Nanobody variants against a molybdopterin synthase sulfur carrier subunit

Target sequence: MKVTVRYFARLREMLGKSSDEFELEDSSTIMDLLNLLSTRYPNLKSAVFENDGKTLKKIYQVLVSGQHVSEPNRKLHDGDIVAILPPVAGG

Starting binder sequence: QVQLQESGGGLVQAGGSLRLSCAASGNTSSINSVGWYRQAPGKEREFVAGILSRNTHYADSVKGRFTISRDNAKNTVYLQMNSLKPEDTAVYYCAADISGSPELYWGQGTQVTVSS

A model of the two together, with the target as the first chain:
Amino acid sequence: MKVTVRYFARLREMLGKSSDEFELEDSSTIMDLLNLLSTRYPNLKSAVFENDGKTLKKIYQVLVSGQHVSEPNRKLHDGDIVAILPPVAGG
Amino acid sequence: QVQLQESGGGLVQAGGSLRLSCAASGNTSSINSVGWYRQAPGKEREFVAGILSRNTHYADSVKGRFTISRDNAKNTVYLQMNSLKPEDTAVYYCAADISGSPELYWGQGTQVTVSS
């Protein structure tokens, strides 16, 4: 399946790009994607994760196709757009 | 702790092949994913390929020429490099994403030199 990742604000500036595409095995989760990003961009891991290496810092949140996701083991689907951005008060 | 040891680098002519190895030891069950990176003289280190379980991904510059794979019995990740070009010349590093650490854990690097 193909998934698009979008980077905003500090992450966009740090990486020098606004998006990536990843080809993932079916049943891959949001956590799988975040772990792949940690190796794709070494500086991203320390910038966005807590010291446990798998909990996002409170200043970030993950949206999947525009919806906030609180469970990192949630499966991704073909065509999903994953946004990593700072928390914003409801719309 | 996890230790990573790269091997398999060397001198090869353009069009040739090399296979790099990244052998892991120590608390290898804490490794989430492994990546290969390279750094040419005067350039920043760049991502080459990564593997998590069966998920693989590659930098555009190596896609179709390089293959990352894993041998769980040996706790070793491989980078098969085919159709090598002079611009592939660099020190190649492996690094692991470790549970409980905010930083990647890096190997010491292995030199790959591709002559024309």
């Amino acid at each position: 399946m193909k998934v698009t990742v979008r980077y905003f604000a500090r992450l966009r500036e740090m990486l020098g790009k606004s998006s990536d595409e990843f080809e993932l095995e079916d049943s891959s989760t949001i956590m799988d994607l975040l772990n792949l990003l940690s190796t794709r961009y070494p500086n991203l891991k320390s910038a966005v994760f807590e010291n446990d290496g798998k909990t996002l810092k409170k200043i970030y949140q993950v949206l999947v196709s525009g919806q906030h996701v609180s469970e990192p083991n949630r499966k991704l689907h073909d065509g999903d757009i994953v946004a990593i951005l700072p928390p914003v008060a409801g719309g | 702790q996890v230790q990573l040891q790269e091997s398999g680098g060397g001198l090869v002519q353009a069009g040739g092949s090399l296979r790099l190895s990244c052998a892991a030891s120590g608390n290898t069950s804490s490794i989430n994913s492994v990546g290969w990176y390279r750094q040419a003289p005067g350039k920043e280190r760049e991502f080459v390929a990564g593997i998590l379980s069966r998920n693989t991904h590659y930098a555009d510059s190596v896609k179709g020429r390089f293959t990352i794979s894993r041998d769980n019995a040996k706790n070793t990740v491989y980078l098969q490099m085919n159709s090598l070009k002079p611009e592939d010349t660099a020190v190649y590093y492996c690094a692991a994403d470790i549970s409980g650490s905010p930083e990647l854990y890096w190997g010491q690097g292995t030199q790959v030199t591709v002559s024309s």

The target is the molybdopterin synthase sulfur carrier subunit of Candidatus Marsarchaeota group 2. The site centres on its helical residues between Asp32 and Ser46, flanked by a strand and loop at Glu23 to Ser28 and a loop at Asn51 to Gly53. The binder is a 116-residue nanobody, numbered sequentially rather than by an antibody scheme. At the start, its CDR2 lies across the target's strand and adjacent helix, CDR1 meets Asn35, the framework covers Thr39, Arg40 and Pro42, and CDR3 reaches Lys45 and the Asn51 loop.

All structures and binding outcomes described here are computed predictions, not measurements. Each round modifies the running best, initially the starting design.

1. L52V/H57R/I98V changes binder Leu52, which rests against target Asp32, Asn35 and Leu36; His57, which contacts target Phe22 and Arg40; and Ile98, whose backbone hydrogen-bonds to target Lys45. Of the two designs, the running best is the better predicted binder by far. The variant cannot be placed reliably on the target, so contacts do not reveal which change is responsible.

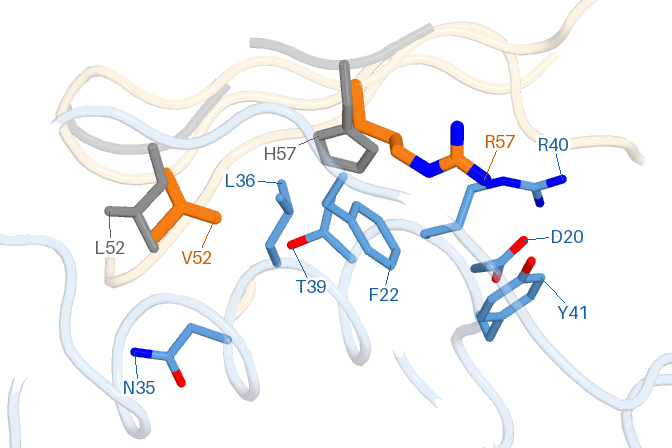
H57R and L52V near target Phe22, Leu36 and Arg40, with old side chains gray, new ones orange and target residues blue. Only one of the repeated predictions is pictured each time, with dashes for its possible hydrogen bonds; the text counts only contacts that most of the models share.

2. D97E/S99N/L104M alters CDR3, where Asp97 forms a salt bridge with target Lys45, Ser99 grazes target Asp52 and Lys54, and Leu104 lies against target Thr39 and Pro42. The set appears neutral for predicted binding and is not kept. Glu97 retains the salt bridge and reaches target Asn35, while Met104 keeps only the Pro42 contact. These conservative replacements probably preserve the interactions that matter.

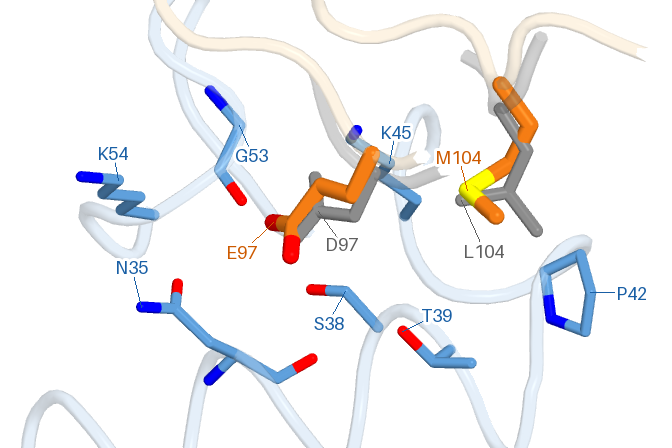
D97E and L104M with target Asn35, Thr39, Pro42 and Lys45.

3. S101A removes the hydroxyl from a CDR3 serine whose backbone hydrogen-bonds to target Lys45. Computed binding is flat against the running best, which stays. Ala101 keeps that bond and adds a backbone bond to target Asn51, while binder Pro102 loses its contact with Asn51. The hydroxyl seems dispensable.

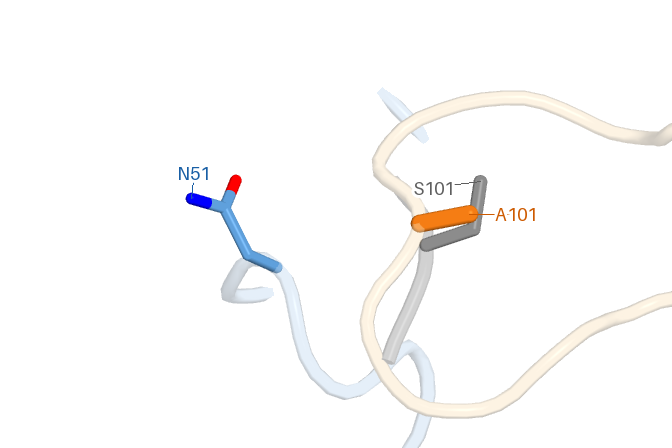
S101A beside target Asn51.

4. N55Y replaces a CDR2 asparagine that sits against target Leu24, Glu25 and Leu36 and hydrogen-bonds to Ser28 and the Glu25 backbone. Between the running best and this variant, the prediction strongly favors the running best. No dependable binding pose emerges. A tyrosine ring is probably too large to reproduce the short amide's hydrogen bonds.

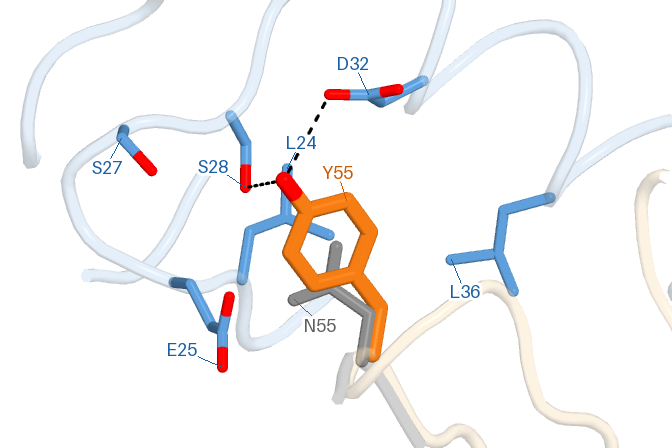
N55Y with target Leu24, Glu25, Ser28 and Leu36.

5. L52I/N55Y/S101K changes binder Leu52 on the target's Asp32 to Leu36 helical patch, Asn55 at target Glu25 and Ser28, and Ser101 at target Lys45. The combination reads as a large loss in predicted binding and is dropped. Its placement is uncertain. N55Y alone does comparable damage, so little can be inferred about the other two changes.

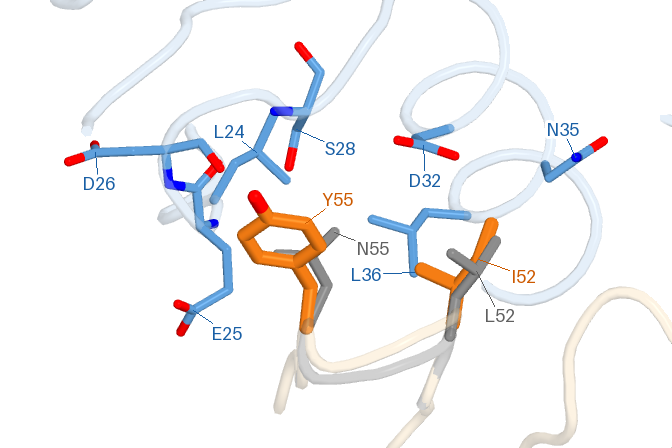
N55Y and L52I, overlaid on the earlier design's pose, with target Glu25, Ser28, Asp32 and Leu36.

6. R54K exchanges one basic side chain for another in CDR2, where Arg54 leans on target Glu25. Predicted binding is level with the running best, and arginine stays. Lys54 makes the same contact, suggesting that either long, positive side chain suits this acidic neighbor.

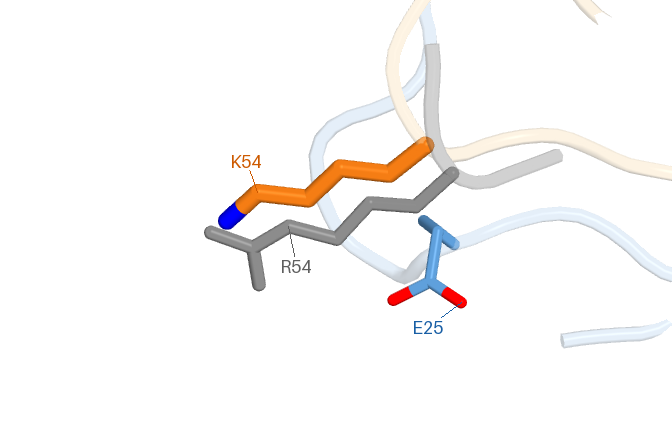
R54K beside target Glu25.

7. N55I puts a branched hydrocarbon in place of the binder amide that bonds to target Ser28 and the Glu25 backbone. Of the two, the running best is expected to bind better. The variant has no well-defined pose. Since both isoleucine and tyrosine fall short, lost hydrogen bonding is a likelier common cause than ring bulk alone.

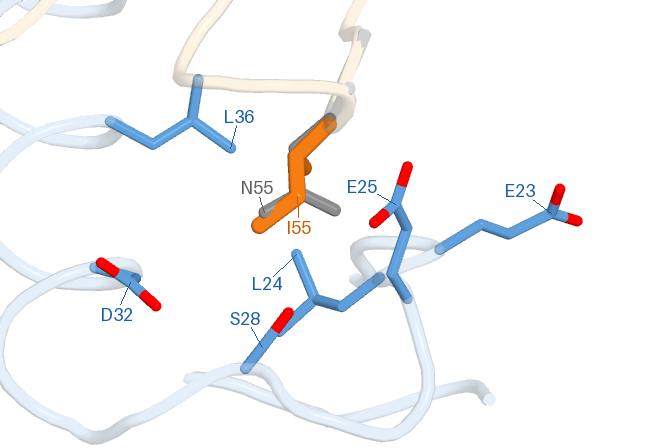
N55I with target Leu24, Glu25, Ser28 and Leu36.

8. G100F adds a ring at CDR3 Gly100, which pairs backbone to backbone with target Asp52. The change looks inconsequential for modelled binding and is not retained. Phe100 keeps the bond and lies against Asp52, while binder Leu104 loses target Thr39. An aromatic ring probably gains little beside a charged loop residue.

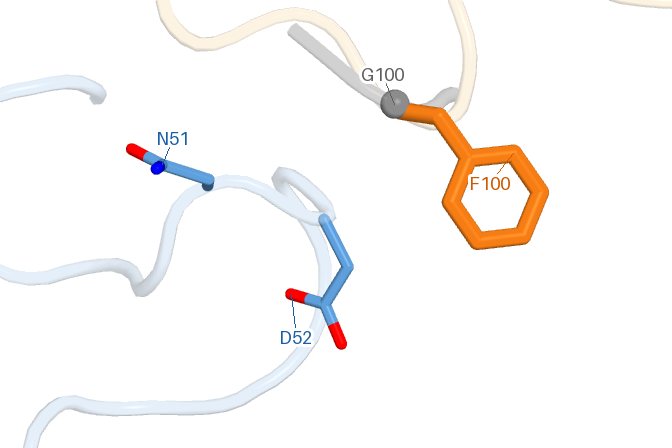
G100F with target Asn51 and Asp52.

9. H57F replaces the CDR2 histidine that touches target Phe22 and Arg40. Predicted binding rises, and the variant becomes the running best. Phe57 settles against target Leu36, Thr39 and Arg40, whose aliphatic portions plausibly suit a nonpolar ring better than a polar imidazole. Elsewhere, binder Ser33 trades its hydrogen bond with the target Asn35 backbone for one with Thr39. Binder Asn32 loses its contact with target Asn35, and binder Pro102 its backbone bond to target Ser46.

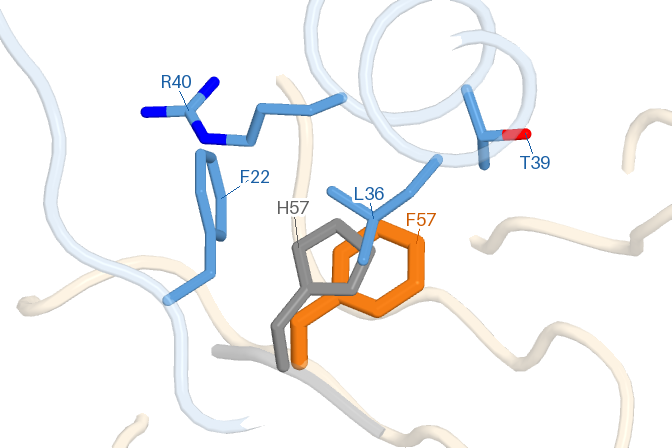
H57F with target Phe22, Leu36, Thr39 and Arg40.

10. S101R, made on the H57F design, places a long cation where serine meets target Lys45 through its backbone. Neither design is the clearly better predicted binder, so serine stays. Arg101 makes the same backbone bond. As with alanine, the side chain appears to matter little.

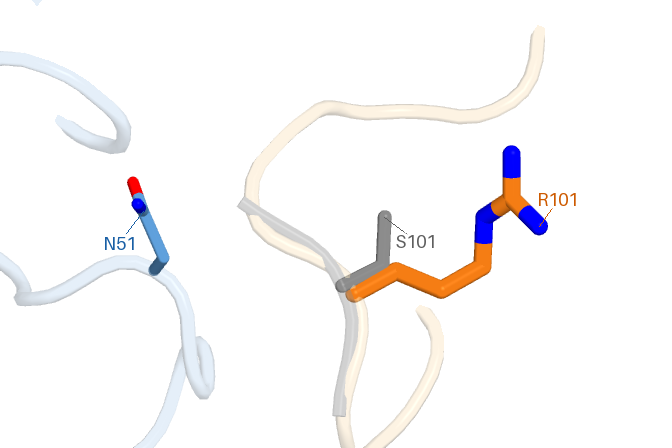
S101R beside target Asn51.

11. G50E/F57P/G100E changes binder Gly50, which just reaches target Thr39; Phe57, on target Leu36, Thr39 and Arg40; and Gly100, bonded to the target Asp52 backbone. The result amounts to a large predicted loss, and the set is discarded. No reliable complex is obtained. Glu50 may crowd the interface, Pro57 may distort CDR2, and Glu100 may repel target Asp52, but the effects cannot be separated.

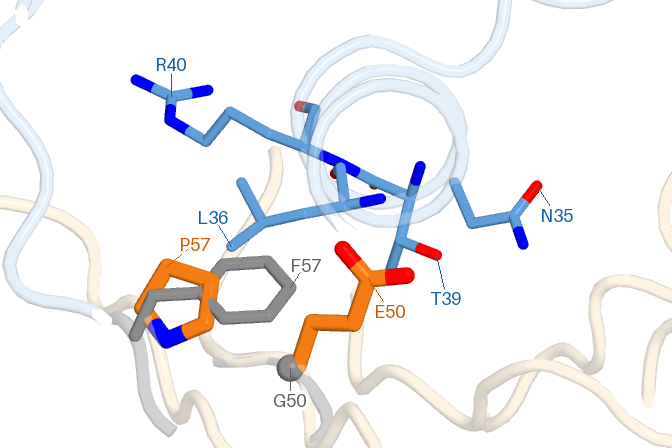
F57P and G50E, overlaid on the earlier design's pose, with target Leu36, Thr39 and Arg40.

12. F57I substitutes an aliphatic side chain for the binder ring covering target Leu36, Thr39 and Arg40. Computed binding holds about steady, and Phe57 stays. Ile57 contacts target Phe22, Leu36 and Arg40, which suggests that this patch rewards nonpolar character without requiring aromaticity.

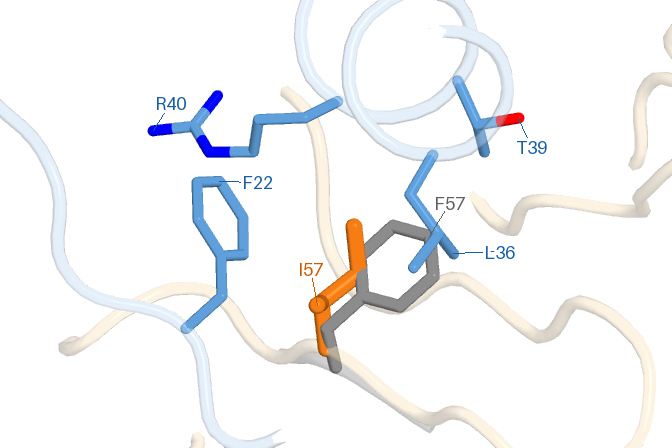
F57I with target Phe22, Leu36, Thr39 and Arg40.

13. L52Q introduces an amide where binder Leu52 rests on target Asp32, Asn35 and Leu36. Of the two, the variant is the better predicted binder, making L52Q/H57F the running best. Gln52 preserves those contacts and hydrogen-bonds to target Asp32. Binder Asn32 regains target Asn35, while binder Asn55 loses its packing against target Glu25. Glutamine probably fits this partly polar surface by offering both a carbon chain and a hydrogen-bond donor.

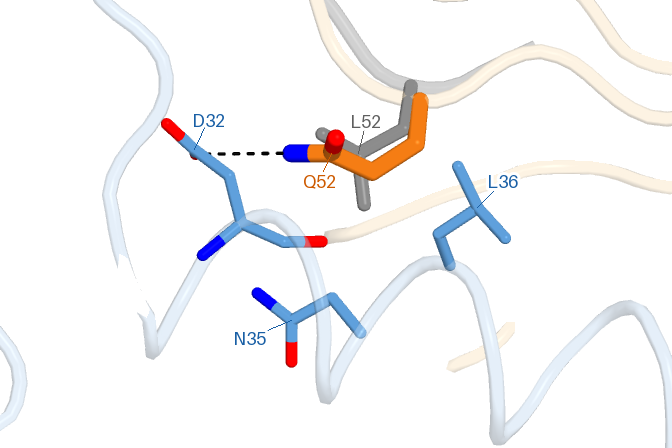
L52Q with target Asp32, Asn35 and Leu36.

14. T28I/D97N/E103G changes CDR1 Thr28, which has no persistent target contact, and two CDR3 residues: Asp97, salt-bridged to target Lys45, and Glu103, which only brushes that lysine. The set registers as a gain in predicted binding and joins the running best. Asn97 hydrogen-bonds to target Lys45 and to both the side chain and backbone of Asn35. Gly103 bonds to Lys45 through its backbone, and Ile28 still makes no steady contact. This wider network may outweigh the lost salt bridge, although no single change can be credited.

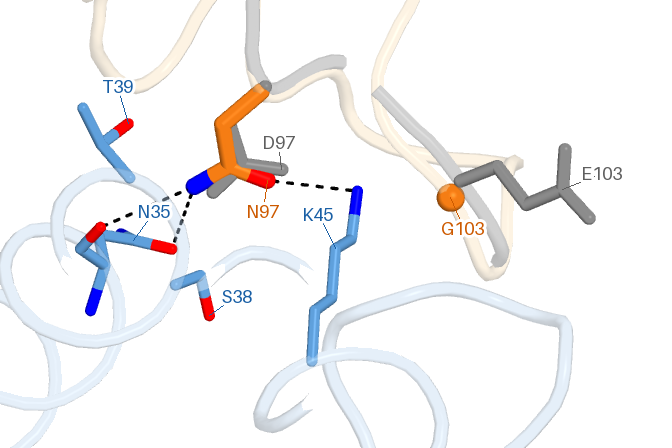
D97N and E103G with target Asn35, Ser38, Thr39 and Lys45.

15. S99G/G100W/P102N remodels CDR3, where Ser99 skims target Asp52, Gly100 bonds to that residue's backbone, and Pro102 sits against target Asn51. Predicted binding falls below that of the running best, which stays. Asn102 adds hydrogen bonds to target Ser46 and Asn51, but Gly99 and Trp100 make only glancing contact. The Asp52 backbone bond is gone, as is the bond from binder Asn97 to the target Asn35 side chain. A shift in loop shape may cost more than the new bonds supply.

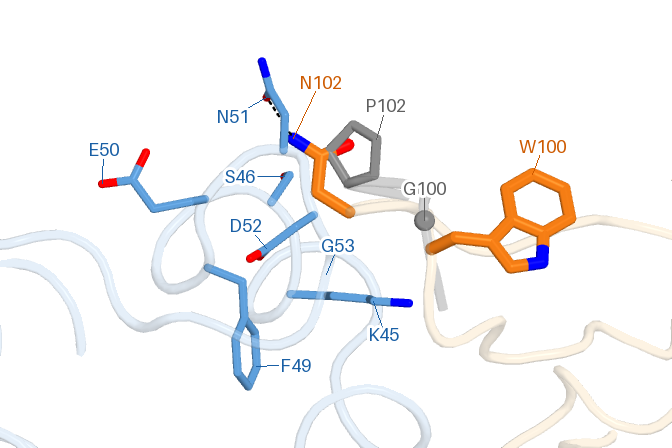
P102N and G100W with target Lys45, Ser46, Asn51 and Asp52.

16. N55F/F57W/G100S changes binder Asn55, bonded to target Glu25 and Ser28; Phe57, on target Leu36, Thr39 and Arg40; and Gly100, paired with target Asp52. Between the two designs, the running best is predicted to bind far better. Phe55 lies along target Glu23 to Glu25 without the former hydrogen bonds, Trp57 loses target Arg40, and Ser100 only grazes the target loop. Binder Gln52 also exchanges its bond to the target Asp32 side chain for backbone bonds. Losing Asn55 probably contributes, as in earlier rounds, but the other changes may too.

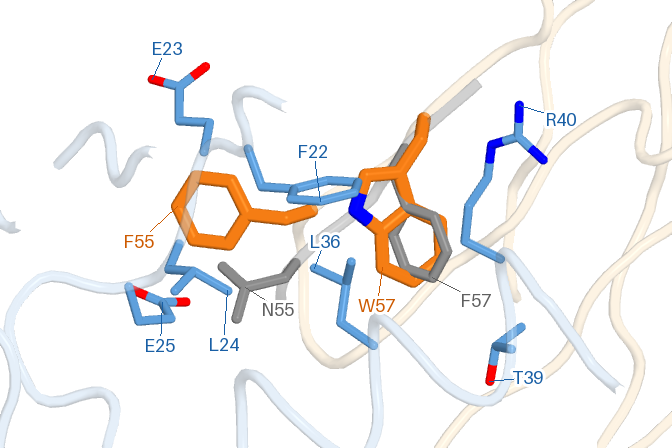
N55F and F57W with target Glu23, Leu24, Glu25, Leu36 and Thr39.

The overall best design carries T28I/L52Q/H57F/D97N/E103G. It is predicted to bind far better than the starting design, and its interface is modelled with confidence.

Final binder sequence: QVQLQESGGGLVQAGGSLRLSCAASGNISSINSVGWYRQAPGKEREFVAGIQSRNTFYADSVKGRFTISRDNAKNTVYLQMNSLKPEDTAVYYCAANISGSPGLYWGQGTQVTVSS

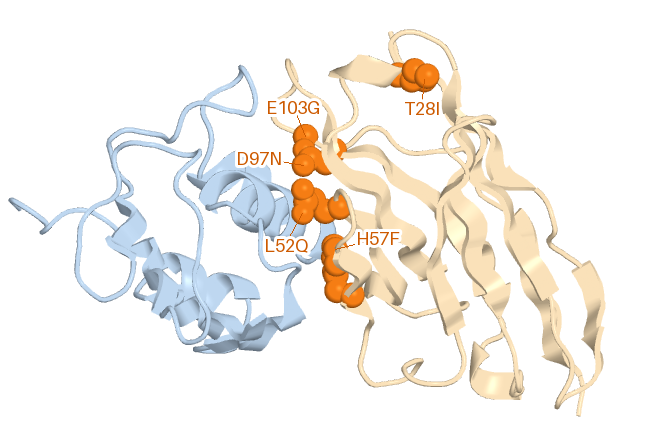
The final complex, with the target pale blue, the binder pale orange and side chains that differ from the start as orange spheres.

Against this target, the predictions favor a CDR2 that pairs amides with a nonpolar anchor: Asn55 for target Ser28 and the Glu25 backbone, Gln52 for target Asp32, and phenylalanine or isoleucine at position 57 for the patch around target Leu36 and Arg40. Binder position 54 accepts arginine or lysine. Binder Ser33, Tyr37 and Phe47 also engage the helical surface around target Thr39, although alternatives there are untested.

In CDR3, the predictions favor hydrogen bonds to target Asn35 and Lys45, with Asn97 and Gly103 supported only as part of a set with Ile28. Much of this loop interacts through its backbone, and larger side chains introduced singly at 100 or 101 bring no predicted gain. The clearest thing to avoid is a hydrophobic or aromatic replacement for binder Asn55. Arginine or proline at 57, glutamate at 50 and extensive remodelling of positions 99 to 102 also warrant caution, though that evidence comes only from combined changes.